# Fitting a minibinder to a flavodoxin-like protein

The starting design is a helical minibinder of 70 residues, set against a flavodoxin-like domain-containing protein from the Terrabacteria group.

Target sequence: MRVLLIYHSRSGVTHSLMKAIGAELEARNHLTTYVRLEAERPLSILGACWAALRRRGVKLRTELPRSLMGYDLVLIAGPVHAGRPSAELNTFLDSMPDAIGRRVAVFATHGGGNSDEHLRSVKVKVERAGGLIIYEDAVSRGTVSKPLELAGCARNIVEQVLRPSVW

Starting design: VRRRRAAFLENEDEFFDLLDTPKGQRALRKIEKLIRKMRKGGVSDPKSVRKLKKAERRLFKESIAEFLAQ

In silico complex, binder last:
Amino acid sequence: MRVLLIYHSRSGVTHSLMKAIGAELEARNHLTTYVRLEAERPLSILGACWAALRRRGVKLRTELPRSLMGYDLVLIAGPVHAGRPSAELNTFLDSMPDAIGRRVAVFATHGGGNSDEHLRSVKVKVERAGGLIIYEDAVSRGTVSKPLELAGCARNIVEQVLRPSVW
Amino acid sequence: VRRRRAAFLENEDEFFDLLDTPKGQRALRKIEKLIRKMRKGGVSDPKSVRKLKKAERRLFKESIAEFLAQ
Repeated sequence: MRVLLIYHSRSGVTHSLMKAIGAELEARNHLTTYVRLEAERPLSILGACWAALRRRGVKLRTELPRSLMGYDLVLIAGPVHAGRPSAELNTFLDSMPDAIGRRVAVFATHGGGNSDEHLRSVKVKVERAGGLIIYEDAVSRGTVSKPLELAGCARNIVEQVLRPSVW
Repeated sequence: VRRRRAAFLENEDEFFDLLDTPKGQRALRKIEKLIRKMRKGGVSDPKSVRKLKKAERRLFKESIAEFLAQ
């Protein structure tokens, strides 16, 4: 299976989660491609909060995939900012290529707050692009920071996204 | 209070954790409501639009500073 892991990570928490999931996929002989979304000019903390609150994007320096046809599964992840997706994630979601025939898993990383609005916003935009949401999860920074918990979390996620009922 | 404010602006995880609490979410919704009230003035010329956007950012920054100072 060919898997795209596309994500925004500001403090590195989402990056660590994506790498742990990717390692589990690679251990099962799946092909992984990582795309980390990076702003052309990094936002300040207040700027990141403001942009997320206003549901705005930001110009990226990251080269985005022009098509999703090279992938069977797409994982989309980002931190919760002001209850919402980050500006960097919004830019990808708002320009997302046609996702018909792609299965998608969506992830929010958080420090204990509510992720529902973030996840709902991401799912709406993925579905608008034609993607099929097969899994969603909210993963705490506490889990990501503990190697054994992160590894167990990543194994469970991979078992869920590879389960026969969604393929 | 001043030290608490500076610490949150230097540590993004703590900053977003604080805003993602129910109290923080209520503060953010109040800011959004105030911004909607400012926009009901119906400005459309480019100069007035720029002034409004600048005022919105100022309101946001002041409201966040007030929230962090409590």

The binder's Phe15, Phe16, Leu28, Ile35 and Phe60 cover a hydrophobic target helix bearing Ile45, Leu46, Cys49, Trp50 and Leu53. Around this patch, acidic binder side chains pair with target Arg10, Arg54, Arg84 and Arg141.

All complexes here are computer models, so every outcome is predicted rather than measured. Each candidate makes replacements in the current lead, the best binder so far.

## Candidate 1

What follows from changing Glu32 to Asp and Ile35 to Ala?

Prediction: The candidate underperforms the starting design in silico. Asp32 keeps the salt bridge to target Arg84 and adds one to Arg54, but Ala35 hardly reaches target Trp50, against which isoleucine packs. The lost packing may outweigh the new charge pair.

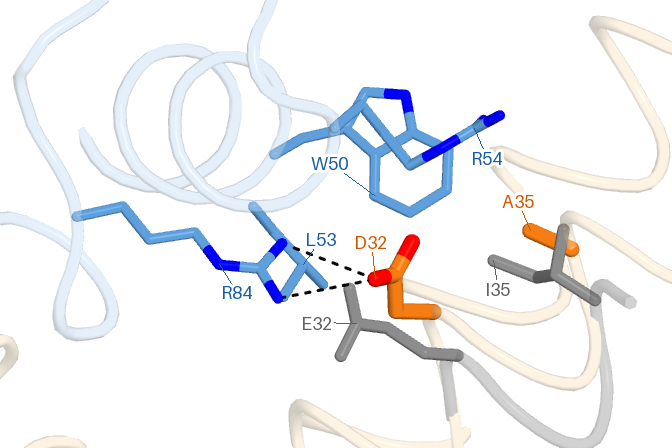
Glu32 to Asp and Ile35 to Ala, with old side chains gray, new ones orange, and target Trp50, Leu53, Arg54 and Arg84 blue. Here and below, any dashes link polar atoms that lie close in one sampled model; the description keeps to bonds found in a majority of the models.

## Candidate 2

How do Glu12 to Asp, Leu28 to Thr and Phe60 to Leu fare?

Prediction: By the score, the result is far inferior. Phe60 spans target Leu46, Cys49, Trp50 and Leu53, whereas leucine retains only Trp50. Thr28 loses target Ala82, and Asp12 loses target Ser11. Thinner hydrophobic coverage is a plausible cause.

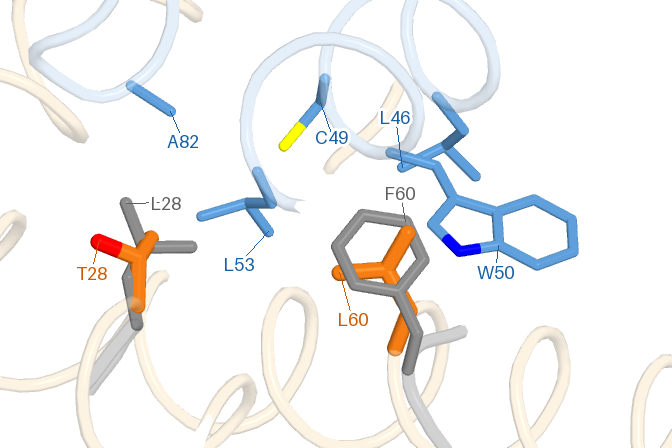
Phe60 to Leu and Leu28 to Thr, with target Leu46, Cys49, Trp50, Leu53 and Ala82.

## Candidate 3

What about Leu19 to Ile with Arg39 to Glu?

Prediction: This pair outperforms the starting design in silico and is carried forward. Arg39 sits near the like charges of target Arg54 and Arg56; Glu39 instead forms a salt bridge with Arg54. Ile19 only grazes target Cys49 and Ala82. Turning repulsion into attraction probably helps, though neither replacement is tested alone.

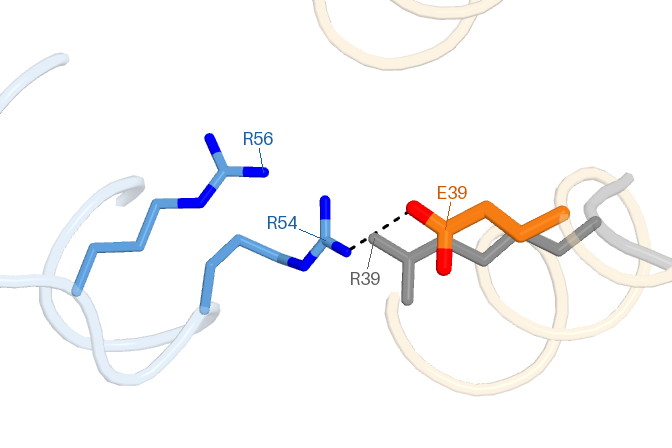
Arg39 to Glu beside target Arg54 and Arg56.

## Candidate 4

How does the binder respond to Asp17 to Tyr, Arg29 to Glu and Ile35 to Thr?

Prediction: It underperforms the current lead heavily in silico and cannot be placed reliably. In the lead, Asp17 pairs with target Arg141, Arg29 with target Glu117, and Ile35 rests on target Trp50. Disturbing any of these could contribute.

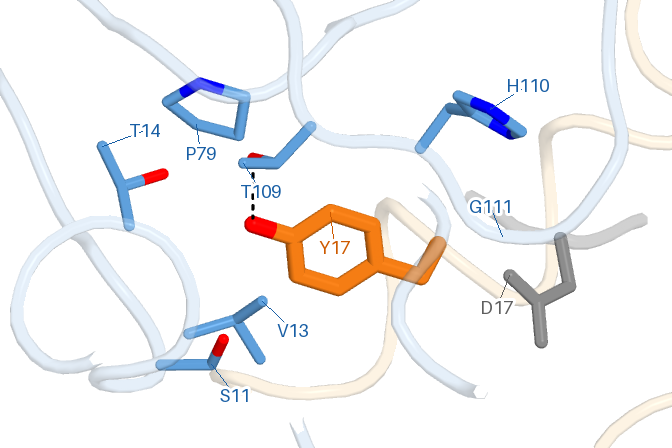
Asp17 to Tyr near target Ser11, His110 and Gly111.

## Candidate 5

What do Asp13 to Glu and Glu56 to Asp achieve?

Prediction: The candidate is far inferior by the score. Asp56 preserves the contacts with target Trp50 and Arg54. Glu13, however, loses the hydrogen bond to target Ser11 and the salt bridge to Arg141, suggesting that length matters here as well as charge.

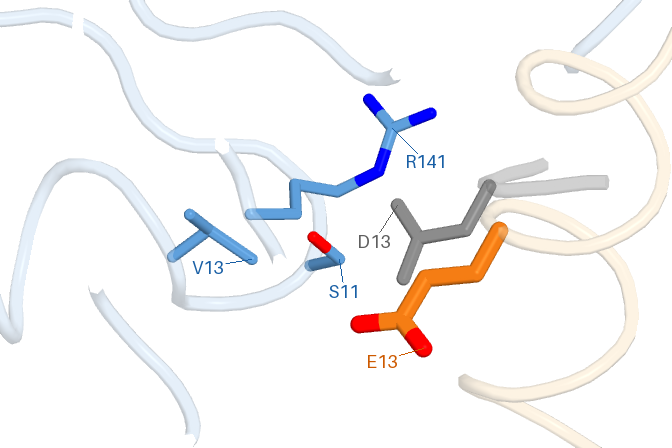
Asp13 to Glu with target Ser11, Val13 and Arg141.

## Candidate 6

What comes of Phe16 to Val, Ile19 to Tyr and Phe60 to Tyr?

Prediction: In silico it underperforms by a wide margin, with no dependable pose. Valine may underfill Phe16's place against target Ala48, Cys49 and His81, while Tyr60 would bring a hydroxyl to a largely nonpolar surface.

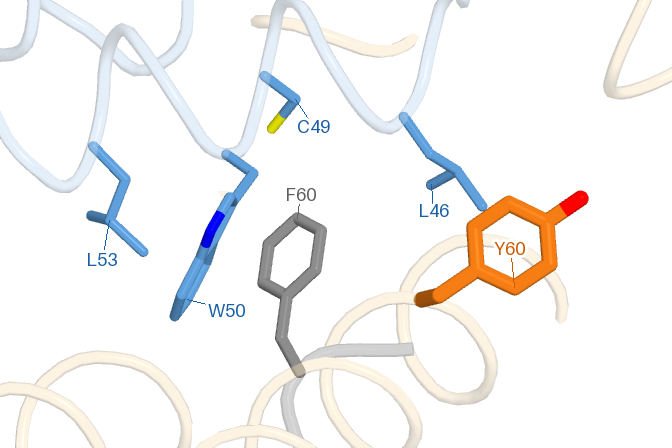
Phe60 to Tyr, overlaid on the earlier design's pose, with target Leu46, Cys49, Trp50 and Leu53.

## Candidate 7

Where do Glu10 to Asp, Phe15 to Leu and Glu32 to Asp leave the design?

Prediction: It is markedly inferior by the score. Leu15 keeps target Ile45 but loses Leu46 and Cys49, which the aromatic ring reaches. Asp10 still skims target Ile45 and Asp32 still pairs with target Arg84, so suspicion falls mainly on position 15.

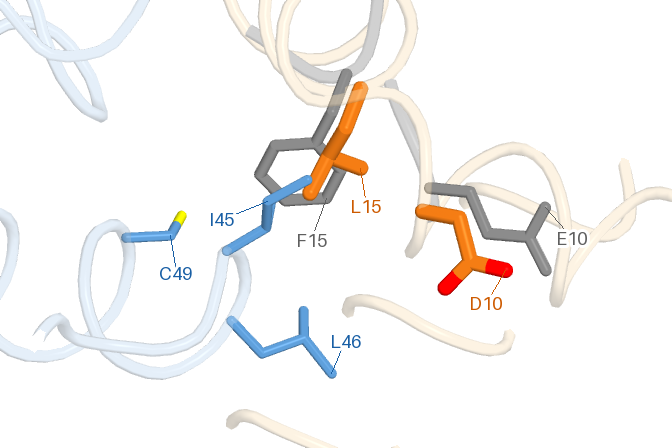
Phe15 to Leu and Glu10 to Asp, with target Ile45, Leu46 and Cys49.

## Candidate 8

What happens with Asp20 to Tyr and Arg29 to Trp?

Prediction: The pair greatly underperforms in silico, and its placement is uncertain. In the current lead, Asp20 hydrogen-bonds to the target backbone at Ala82 and Gly83, where a bulky ring may not fit. Tryptophan also cannot reproduce Arg29's salt bridge to target Glu117.

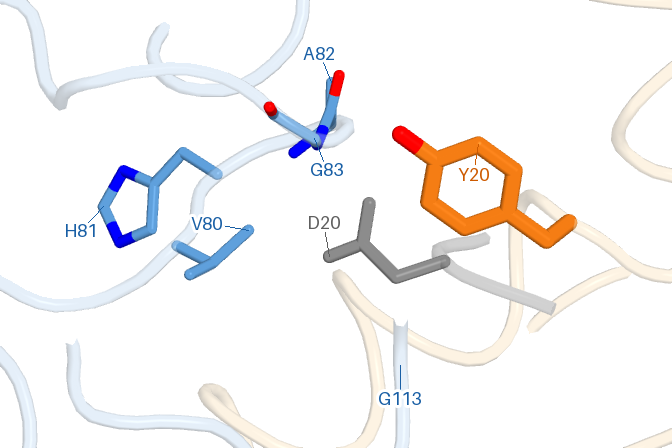
Asp20 to Tyr beside target Val80, His81, Ala82 and Gly83.

## Candidate 9

How do Asp13 to Thr, Ile19 to Phe and Glu39 to Arg compare with the current lead?

Prediction: Together they are far inferior by the score. Thr13 gives up the bonds to target Ser11 and Arg141, Phe19 finds no lasting contact, and Arg39 again faces target Arg54 and Arg56. Losing both salt bridges probably contributes.

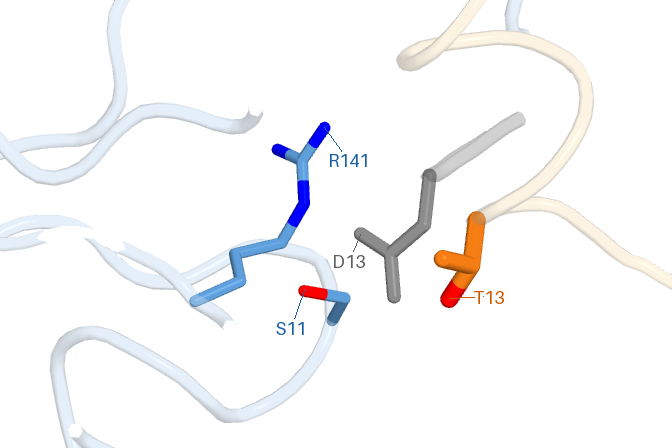
Asp13 to Thr with target Ser11 and Arg141.

## Candidate 10

What results from Glu12 to Leu, Phe16 to Ile and Glu32 to Gln?

Prediction: This candidate underperforms severely in silico, yielding no trustworthy pose. It removes the charges that pair with target Arg10 and Arg84, along with the ring against target His81. Their separate effects cannot be resolved.

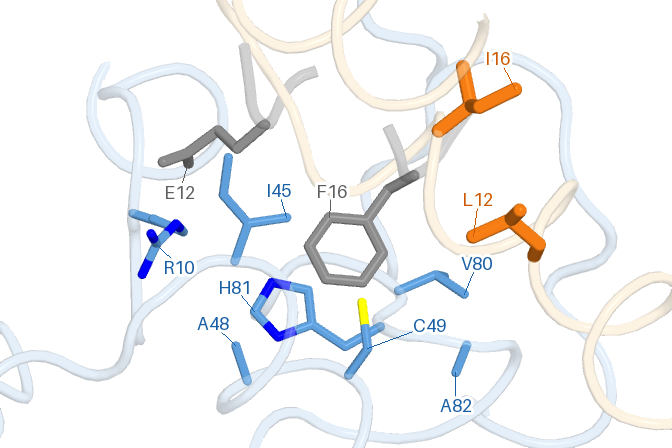
Phe16 to Ile and Glu12 to Leu, with target Arg10, Ile45, Cys49 and His81.

## Candidate 11

What is the effect of Glu10 to Leu, Leu28 to Trp and Arg57 to Tyr?

Prediction: By the score, the design is much inferior. Trp28 adds contact with target Cys49, while Leu10 and Tyr57 keep their predecessors' contacts. Elsewhere, binder Leu9, Glu12 and Phe16 lose packing against target Leu46, Ser11 and Ala48, respectively. Perhaps the added bulk shifts the binder.

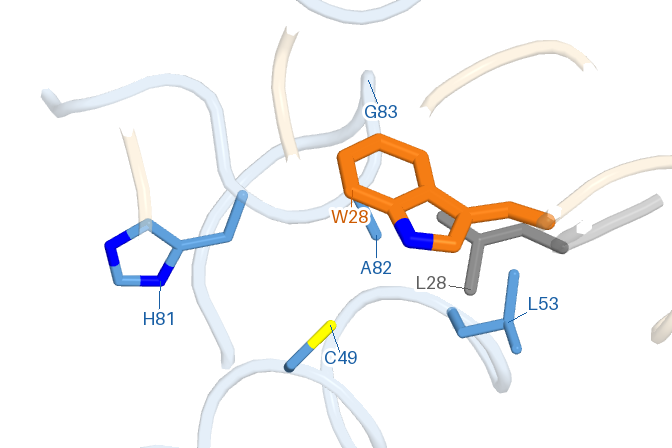
Leu28 to Trp among target Cys49, Leu53 and Ala82.

## Candidate 12

How do Phe16 to Tyr, Gln25 to His and Ile35 to Lys turn out?

Prediction: They underperform sharply in silico, and the model settles on no reliable arrangement. A hydroxyl at position 16 and a charge beside target Trp50 could both be costly to bury. Gln25 has only glancing contacts to lose.

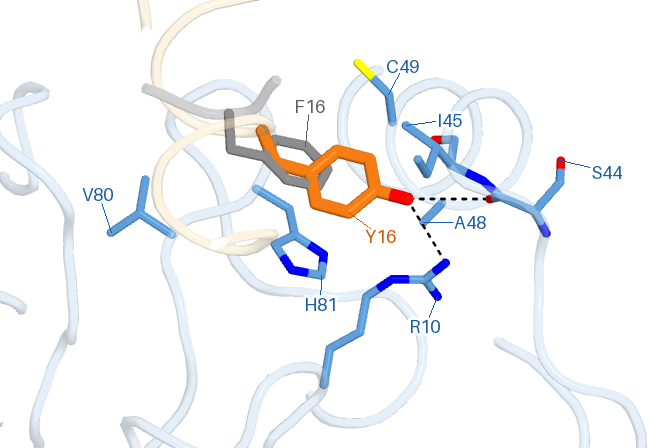
Phe16 to Tyr near target Ala48, Cys49, Val80 and His81.

## Candidate 13

What about Asn11 to Tyr, Ile19 to Met and Arg29 to Tyr?

Prediction: The candidate roughly ties with the current lead, which stays. Tyr11 gains packing on target Ile45, Met19 brushes target Cys49, and Tyr29 abandons the salt bridge to target Glu117. That bridge seems dispensable, unless the new packing compensates.

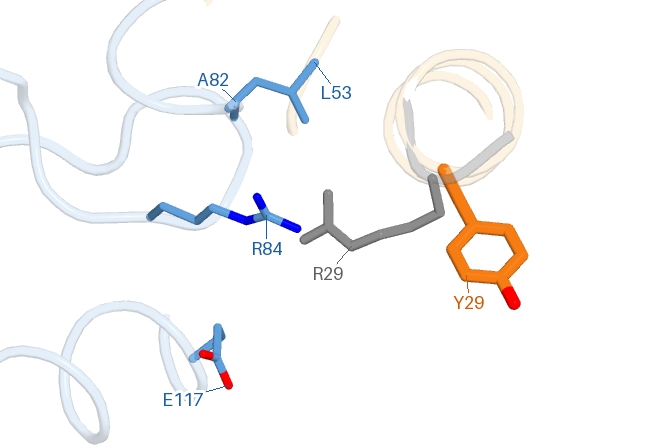
Arg29 to Tyr with target Arg84 and Glu117.

## Candidate 14

What follows from Glu12 to Pro, Asp20 to Asn and Arg57 to Val?

Prediction: Superior by the score, this candidate becomes the current lead. Asn20 hydrogen-bonds to the target backbone at Val80 as well as Ala82 and Gly83, plausibly because an amide can both donate and accept. Pro12 loses the bonds to target Arg10 and Ser11 but still packs against Arg10 and Ile45; proline may suit this spot at the start of the second helix. Val57 keeps contact with target Trp50. The credit cannot be divided among the three.

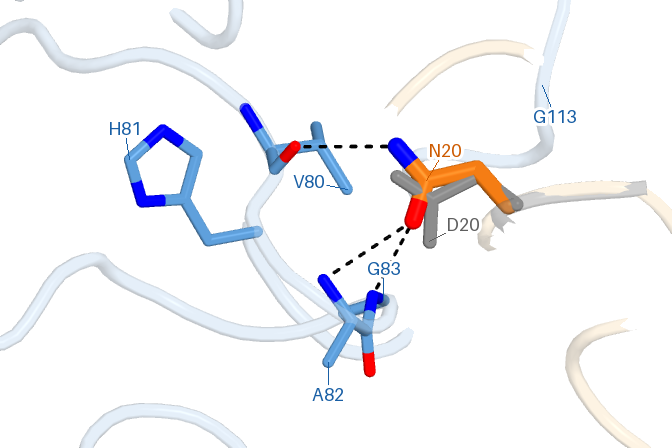
Asp20 to Asn beside target Val80, Ala82 and Gly83.

## Candidate 15

How do Leu18 to Arg, Ile35 to Leu and Lys61 to Ala fare?

Prediction: They come out about level in silico and are not kept. Leu35 maintains packing on target Trp50 and adds Arg54, suggesting that a similar aliphatic side chain serves. Positions 18 and 61 have little target contact before or after.

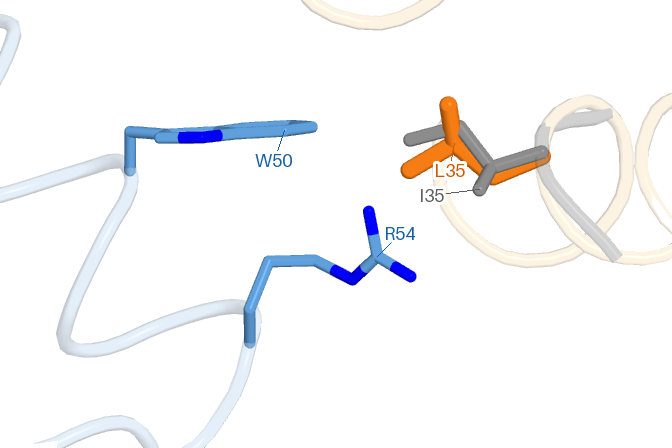
Ile35 to Leu with target Trp50 and Arg54.

## Candidate 16

What happens when Leu18 to Arg accompanies Ala65 to Lys?

Prediction: The score is essentially unchanged, and the current lead stands. Arg18 again finds no stable partner, and Lys65 gains only a faint touch on target Leu46. Both positions appear peripheral.

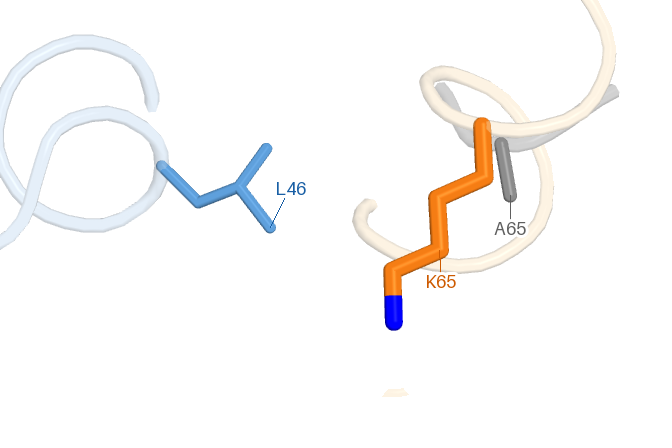
Ala65 to Lys near target Leu46.

## Candidate 17

What comes of Asn11 to Gln and Phe15 to Glu?

Prediction: The pair is far inferior by the score, with no credible pose. Asn11 hardly meets the target, whereas Phe15 covers target Ile45, Leu46 and Cys49. Bringing a carboxylate to that hydrophobic patch is the likelier problem.

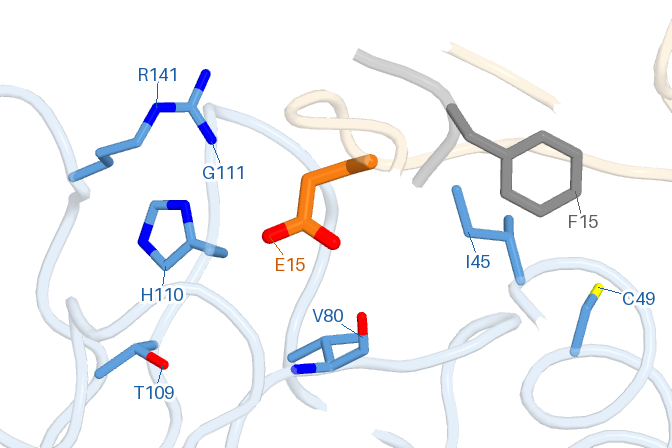
Phe15 to Glu, overlaid on the earlier design's pose, with target Ile45, Cys49 and Val80.

## What this target wants from a binder

Candidate 14 is the best overall and far outperforms the starting design in silico, with a confidently predicted interface. It carries Glu12 to Pro, Leu19 to Ile, Asp20 to Asn, Arg39 to Glu and Arg57 to Val.

Final design: VRRRRAAFLENPDEFFDLINTPKGQRALRKIEKLIRKMEKGGVSDPKSVRKLKKAEVRLFKESIAEFLAQ

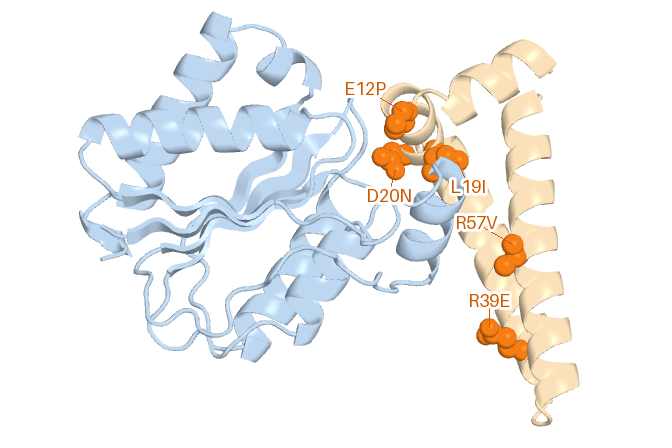
The final complex, with the target pale blue, the binder pale orange and side chains that differ from the start as orange spheres.

Because replacements come in groups, individual preferences are inferences. The predictions favor a hydrophobic center: binder Phe15, Phe16 and Phe60 over the target helix, Leu28 against target Leu53, and isoleucine or leucine at position 35 against target Trp50.

Around it, they favor acids facing the target's arginines: binder Asp13 and Asp17 at Arg141, Glu32 at Arg84, and Glu39 and Glu56 at Arg54. Binder Asn20 supplies a compact amide for the target loop's backbone, and position 12 accepts proline. Binder positions 18, 61 and 65 appear tolerant.

The predictions disfavor designs that shrink the central phenylalanines or make them more polar, put large rings at positions 17, 20 or 28, lengthen or neutralize Asp13, or place a positive charge opposite target Arg54 and Arg56.